Mutational analysis of a minibinder against 3-demethylubiquinone-9 3-methyltransferase

The target was 3-demethylubiquinone-9 3-methyltransferase from Alphaproteobacteria.

Target sequence: MTIAFVPCLWYSAHVEEAARFYASVVPNSAITRISTLPVDTPSGPAGTVKLVEFTLAGTPVTGFAGGPHHDFNDAISLMLICDTQDEIDRMWNGLLAEGGKPVACGWLKDRFGVSWQITPKRLGDMIAKGGAGAAAATLAMMQMVKMDIATLEAAFAGAEK

Starting binder sequence: GELRNVRFNPLPYEEDGKLVIALFVFYTDEDGNQVFEEETYRKDDDGNFVEIGSSESVRKARR

Here is the predicted structure of the unmutated complex.
Amino acid sequence: MTIAFVPCLWYSAHVEEAARFYASVVPNSAITRISTLPVDTPSGPAGTVKLVEFTLAGTPVTGFAGGPHHDFNDAISLMLICDTQDEIDRMWNGLLAEGGKPVACGWLKDRFGVSWQITPKRLGDMIAKGGAGAAAATLAMMQMVKMDIATLEAAFAGAEK
Amino acid sequence: GELRNVRFNPLPYEEDGKLVIALFVFYTDEDGNQVFEEETYRKDDDGNFVEIGSSESVRKARR
Repeated sequence: MTIAFVPCLWYSAHVEEAARFYASVVPNSAITRISTLPVDTPSGPAGTVKLVEFTLAGTPVTGFAGGPHHDFNDAISLMLICDTQDEIDRMWNGLLAEGGKPVACGWLKDRFGVSWQITPKRLGDMIAKGGAGAAAATLAMMQMVKMDIATLEAAFAGAEK
Repeated sequence: GELRNVRFNPLPYEEDGKLVIALFVFYTDEDGNQVFEEETYRKDDDGNFVEIGSSESVRKARR
């Protein structure tokens, strides 16, 4: 038996809709199982509380329709690390669809209230190098809502002269 | 030189109607110490970020 790590997300409702939405946007994502809780709980009568197991970029996740007892907040976020601007644009636009809210620095809230970060791997590389380039890339990122790799690269390179 | 095991995470939030960004950086320095740095900025009315707080914590390397 191997220990498995599975984030479990508490949706107020519409958990299957959420999982299908993510699967339509994020690569390597799909619903793997839908079930219900077999007993009465504070979230609902037996057979009514839906659980959806799915993959999210290859990572197993569970969501359940736990009712309006909890709200998602920014203490936890789902981070998608992207290699290209095309990947960033697709994830950003896709996750914002139909009522999502952009925030800043690659953060957004989807229409279910889940917090996401859509961030380029390249930014982490720039920060690790340190120095004036890293500082410049950081300042450029602070002015962004959606991350733009070319702008980050230009800021980094310009400060390293 | 490059820092090791770098974790970098911006956290934007709103305070009194203004955008605040907390920047968190974790890394291992050349001596093996674990370093945590936090710098917090608030966006002013002109759109510039002004530092409103900073801190650093260092956990010395252990055997």

All structures and binding effects described here are computational predictions, not experimental findings.

The interface after P10F+Y41E was predicted to be less stable than that of the starting design, which remained the incumbent. The mutations put an aromatic ring on the binder's first strand and replaced one on the third with an acid. Neither design could be placed reliably on the target, so contacts did not explain the result.

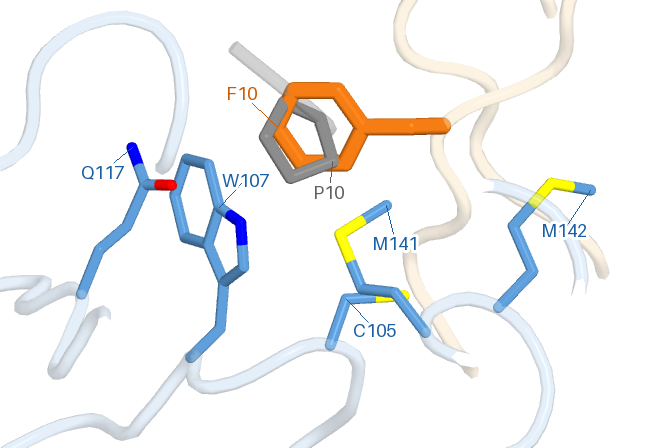
P10F near target Cys105, Trp107 and Met141, with the old side chain gray, the new one orange and target residues blue. Throughout, dashed lines are the polar contacts of just the one model drawn; a bond that most other predictions lack is treated as absent in the text.

L3A+V6W was predicted to disfavor binding relative to the incumbent. It shortened one binder loop side chain and enlarged another, but again gave no dependable binding geometry to interpret, and it was discarded.

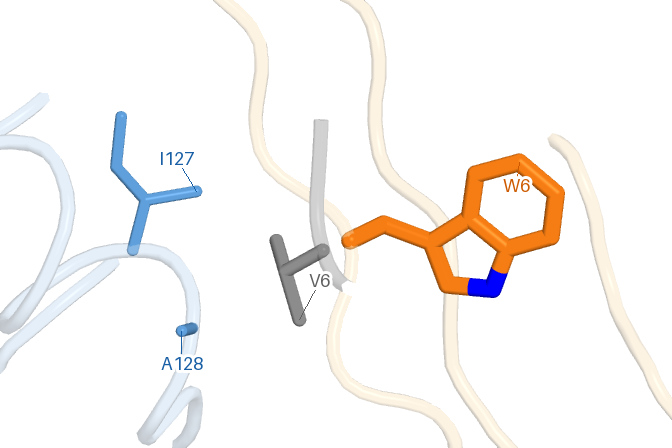
V6W near target Ile127 and Ala128.

For L3F+V6M+P10H, the prediction in a word was worse. This candidate kept both loop positions hydrophobic and put histidine on the first strand. Its placement was also uncertain, leaving the cause unknown, and the starting design was retained.

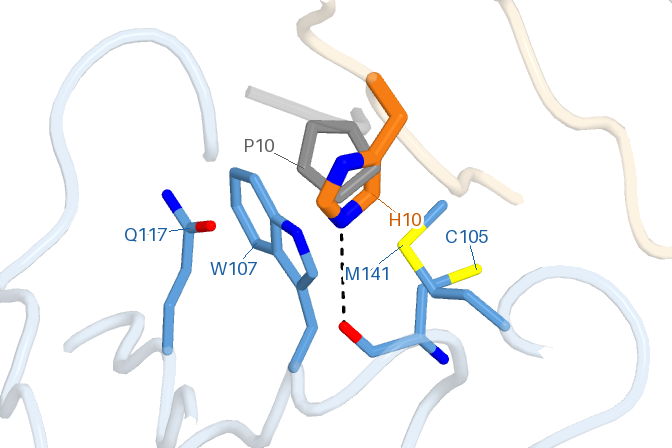
P10H near target Cys105, Trp107, Gln117 and Met141.

Predicted binding by the R7K candidate surpassed that of the incumbent, which it replaced. The binder now took up a defined position on the target. However, Lys7 preserved the positive charge at this first-strand site and made no persistent target contact, so no direct interaction accounted for the gain.

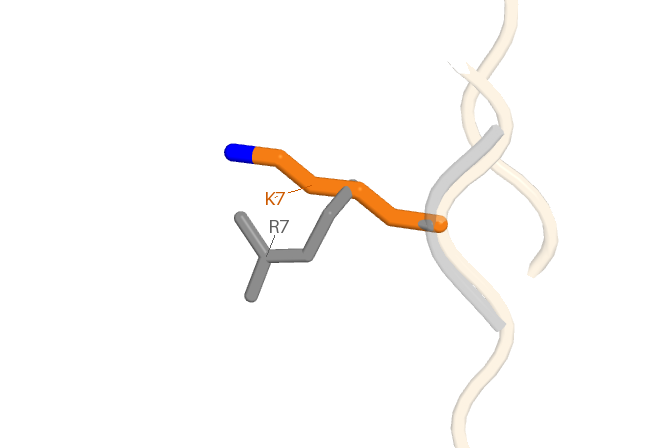
R7K, with no target residue near enough to be shown.

Against the target, L3R+F49M performed worse than the incumbent in the predictions and was rejected. Binder Leu3 had formed a main-chain hydrogen bond with target Ala128, while Phe49, on the binder's fourth strand, had rested against target Met142 and Gln143. The candidate lost its defined placement, and the effects of the two mutations could not be separated.

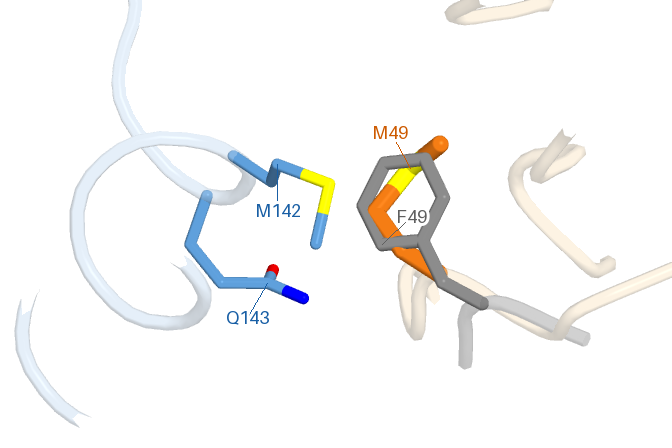
F49M, from L3R+F49M, beside target Met142 and Gln143.

The candidate with F49M alone was expected to bind far less avidly than the incumbent and was not kept. Exchanging the rigid ring beside target Met142 and Gln143 for a flexible thioether left no reliable complex. This suggested that the binder, in this background, depended on the ring's packing.

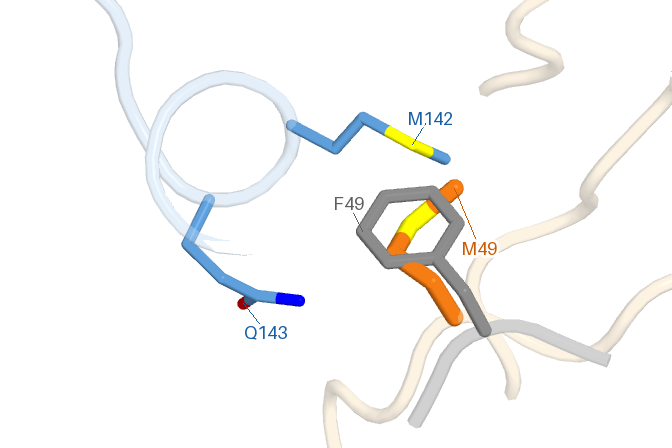
F49M alone beside target Met142 and Gln143.

The modelled interface after P10A+F49M was less stable than the incumbent's. Binder Pro10 had lain against target Cys105 and Met141, with a backbone hydrogen bond to target Trp107. With both the proline and phenylalanine rings removed, the candidate could not be positioned with confidence and was dropped.

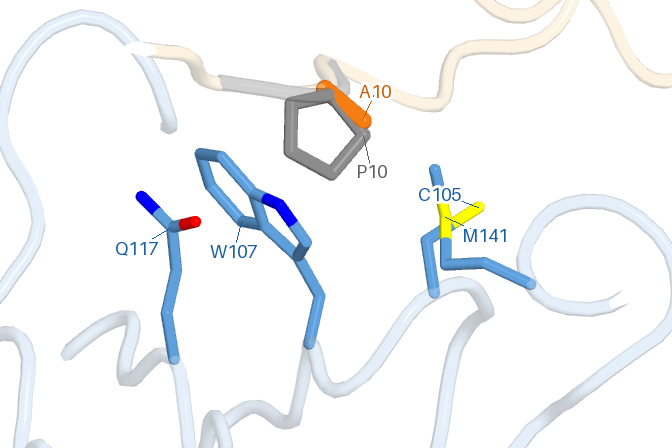
P10A near target Cys105, Trp107, Gln117 and Met141.

F49I, within the binding region, was predicted to disfavor binding and was set aside. No dependable complex emerged. Since isoleucine is also nonpolar, hydrophobicity alone seemed insufficient to replace the flat ring against target Met142 and Gln143.

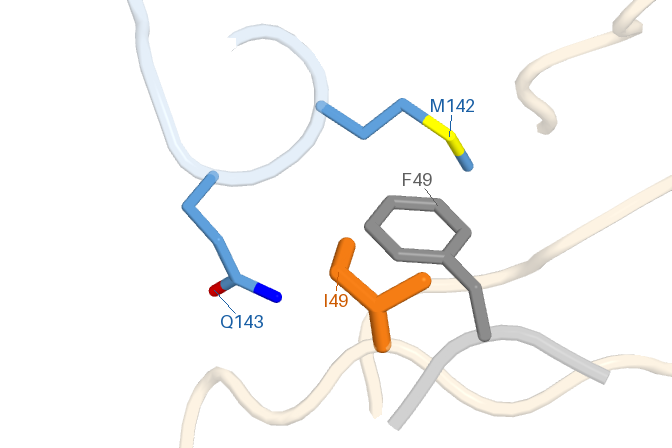
F49I beside target Met142 and Gln143.

In a word, the computed outcome of L3R+L11K was better, and it became the incumbent. Binder Arg3 kept the main-chain hydrogen bond to target Ala128 and added packing against that residue. On the binder's first strand, Lys11 preserved leucine's contact with target Trp107 and also reached target Asp74, forming a salt bridge and a hydrogen bond to its backbone. Lysine plausibly suited this site because its aliphatic stem can lie along an indole while its charged tip meets an acid, although neither mutation was tested alone.

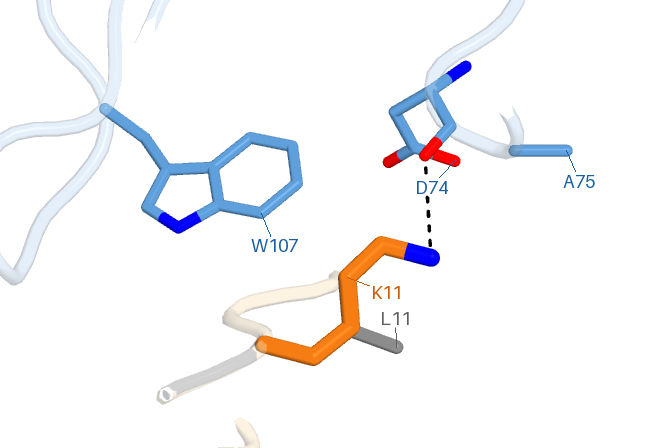
L11K near target Asp74, Ala75 and Trp107.

Predicted binding by the L23F candidate trailed far behind that of the incumbent, which was retained. Leu23, on the binder's second strand, had only grazed target Thr138, Met141 and Met142. A larger side chain might have been expected to fill that space, but the candidate had no reliable placement, and the contacts did not reveal why.

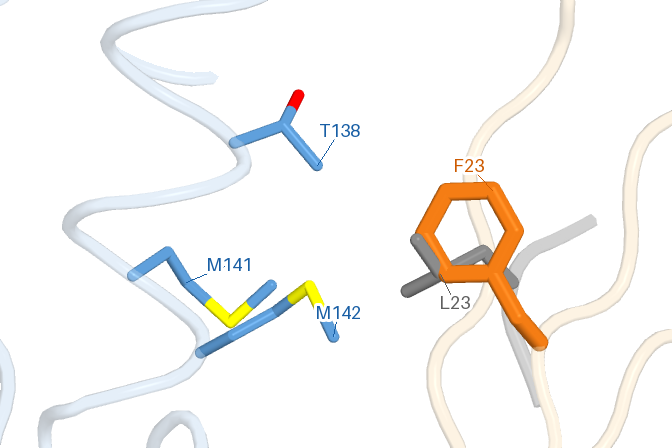
L23F near target Thr138, Met141 and Met142.

Against the target, L23F+F49M was predicted to perform better than the incumbent, and both mutations were carried forward. Binder Phe23 now nestled against the target's helical residues Ile127, Thr138, Met141 and Met142. Binder Met49 maintained the packing against target Met142 and Gln143 and added a backbone hydrogen bond to the latter. Elsewhere, binder Arg3 reached target Gly130, and binder Phe8 exchanged contact with target Met141 for Gly124.

Each mutation had been strongly unfavorable alone, although F49M had been assessed before L3R+L11K was adopted. Because both positions met target Met142, one interpretation was that two rings crowded this patch, whereas a flexible methionine left room for the ring at position 23.

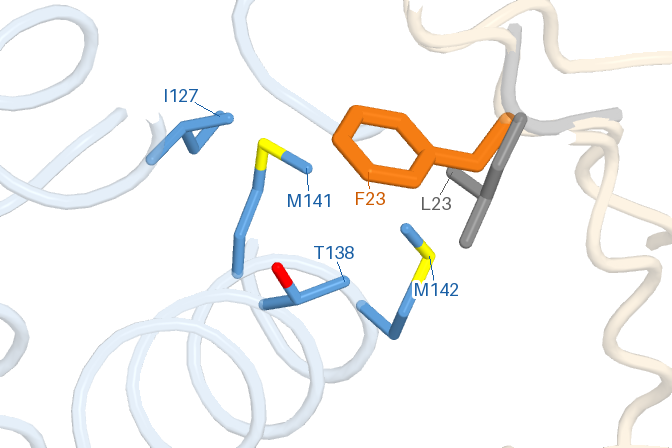
L23F, from L23F+F49M, near target Ile127, Thr138, Met141 and Met142.

The K11L+D46A candidate was expected to bind far less avidly than the incumbent and was rejected. It removed the charge that had paired with target Asp74, and no well-defined complex remained. Asp46, in a binder loop, had made no lasting target contact, so the lost salt bridge was the likelier cause, though an indirect effect of D46A could not be excluded.

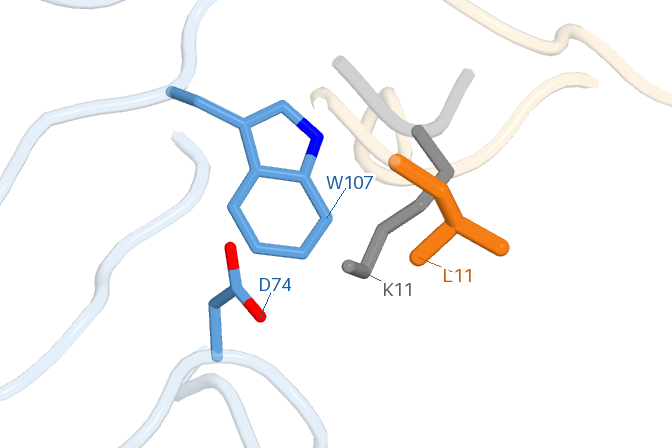
K11L, superimposed on the earlier design's pose, near target Asp74 and Trp107.

The interface after P12V+I21V+Y41V was predicted to be much less stable, and the incumbent stood. Binder Pro12 had contacted target Val103, Ala104 and Trp107. On the binder's second and third strands, Ile21 had met target Cys105 and Met142, and Tyr41 had also leaned on Met142. The candidate could not be placed reliably, perhaps because the valines reshaped or shortened packing surfaces across three strands at once.

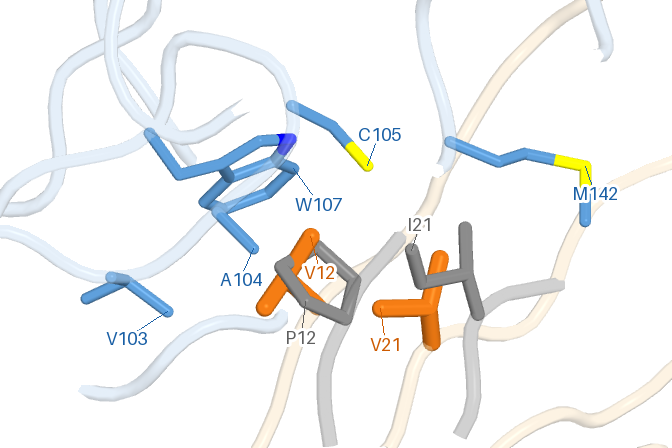
P12V and I21V near target Val103, Ala104, Cys105, Trp107 and Met142.

F8Y+V25L+I52T was predicted to favor binding and became the incumbent. On the binder's second strand, Leu25 settled against target Ile127, which the shorter valine had scarcely reached. Binder Tyr8 kept the first-strand ring against target Leu123, Gly124 and Ile127 but lost contact with Thr119. Position 52, on the binder's fourth strand, had no consistent target contact before or after. Binder Tyr41 also gained contact with target Leu139, while binder Phe23 lost contact with target Ile127. The longer reach of leucine was a plausible contributor, but no mutation was isolated.

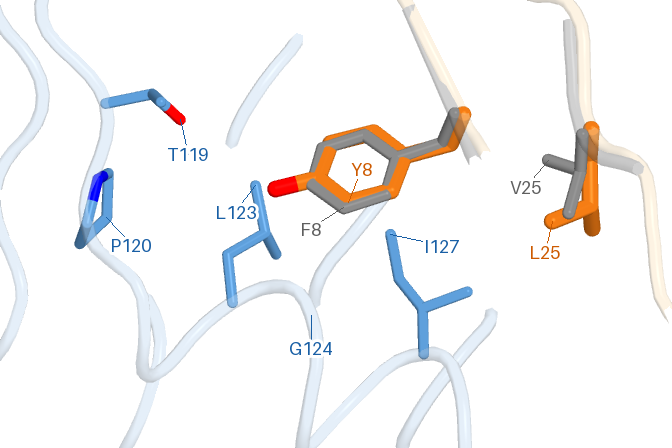
F8Y and V25L near target Thr119, Pro120, Leu123, Gly124 and Ile127.

Summed up in a word, the prediction for G1D+N9L+P10I was worse, and the incumbent was kept. Binder Asn9, on the first strand, had formed a hydrogen bond to target Gln117, whereas the nonpolar Leu9 found no stable partner. Binder Ile10 reproduced the contacts of proline. At the binder's N-terminus, Gly1 had brushed target Ala128, Lys129 and Gly130, and Asp1 brushed only Lys129. Binder Phe23 regained target Ile127, but binder Val6 and Pro12 lost target Ile127 and Ala104, respectively. The missing hydrogen bond and the shifted packing may both have contributed.

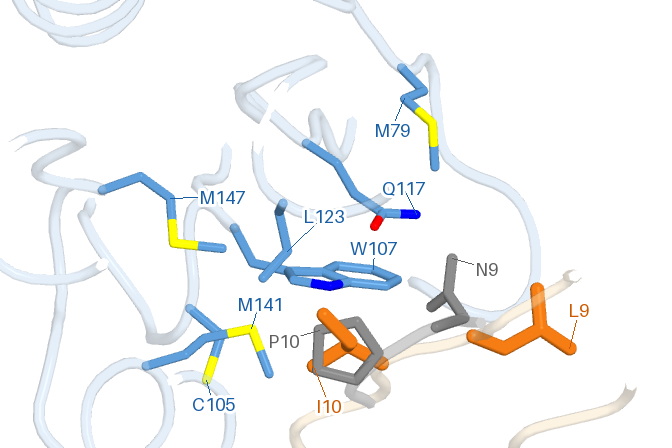
N9L and P10I near target Met79, Cys105, Trp107, Gln117 and Met141.

Modelled binding by R3L+I21F+Y41L fell far short of the incumbent's, and the candidate was discarded. Binder Arg3 had formed hydrogen bonds to the backbone of target Ile127 and Ala128 and had lain against Ala128 and Gly130. Binder Ile21 and Tyr41 had both adjoined target Met142, along with Cys105 and Leu139, respectively. No trustworthy placement remained, possibly because arginine's polar group was lost while bulk was redistributed around Met142.

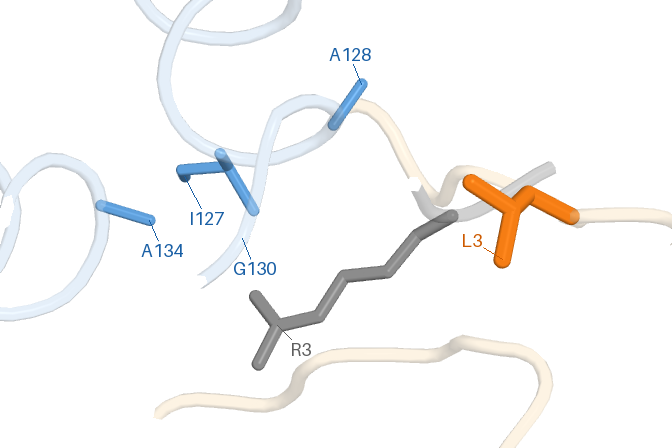
R3L, superimposed on the earlier design's pose, near target Ile127, Ala128, Gly130 and Ala134.

Against the target, E2H+L25E performed far worse than the incumbent in the predictions and was not adopted. Binder Glu2, in a loop, had made only marginal contact with target Ala128 and Lys129, whereas binder Leu25 had sat against target Ile127. The candidate had no defined binding geometry. Placing a carboxylate beside that nonpolar side chain was a likely cost, though removing an acid near Lys129 may also have mattered.

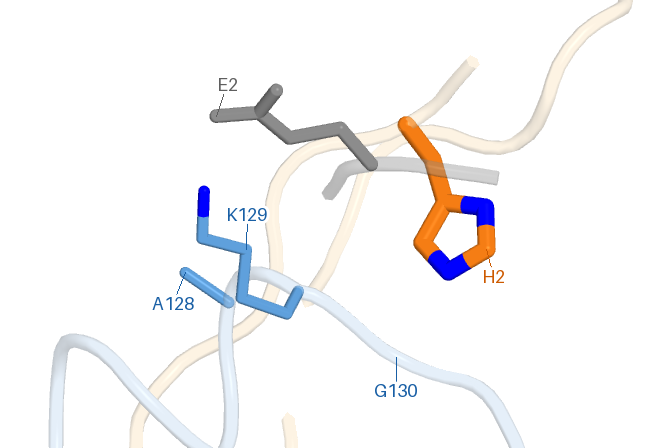
E2H, superimposed on the earlier design's pose, near target Ala128, Lys129 and Gly130.

The best design overall carried L3R+R7K+F8Y+L11K+L23F+V25L+F49M+I52T. It was predicted to bind far better than the starting design, and its interface was modelled with confidence.

Final binder sequence: GERRNVKYNPKPYEEDGKLVIAFFLFYTDEDGNQVFEEETYRKDDDGNMVETGSSESVRKARR

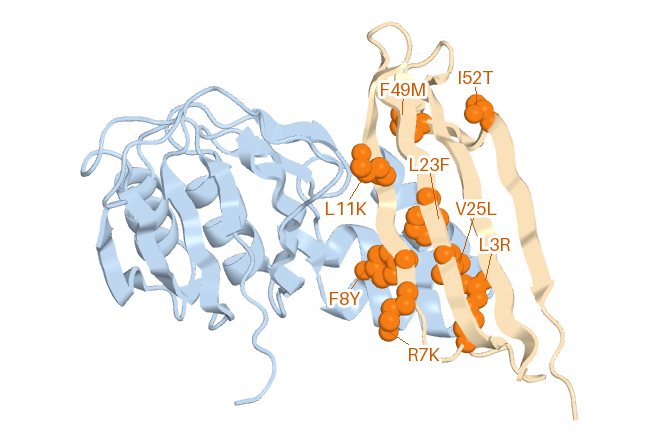
The final complex, with the target pale blue, the binder pale orange and side chains that differ from the start as orange spheres.

Taken together, the predictions favored a binder with a closely fitted, largely nonpolar face. Binder Phe23, Ile21, Tyr41 and Met49 surrounded target Met142, with the ring at position 23 favored only alongside the flexible residue at 49. Binder Val6, an aromatic residue at 8 and leucine at 25 covered target Ile127, while binder Pro10, Pro12 and Leu19 met the target patch of Val103, Ala104, Cys105 and Trp107. The favored polar residues were lysine at 11 for target Asp74, asparagine at 9 for target Gln117 and arginine at 3 for the target backbone at Ile127 and Ala128. Lysine was also preferred to arginine at binder position 7, for reasons the contacts left open.

The predictions argued against making L23F or F49M alone, or replacing binder Phe49 with isoleucine. On the less direct evidence of combined mutations, they also argued against leucine at binder positions 9 or 11, an acid at 25, and changes to the size or shape of binder Pro12, Ile21 and Tyr41.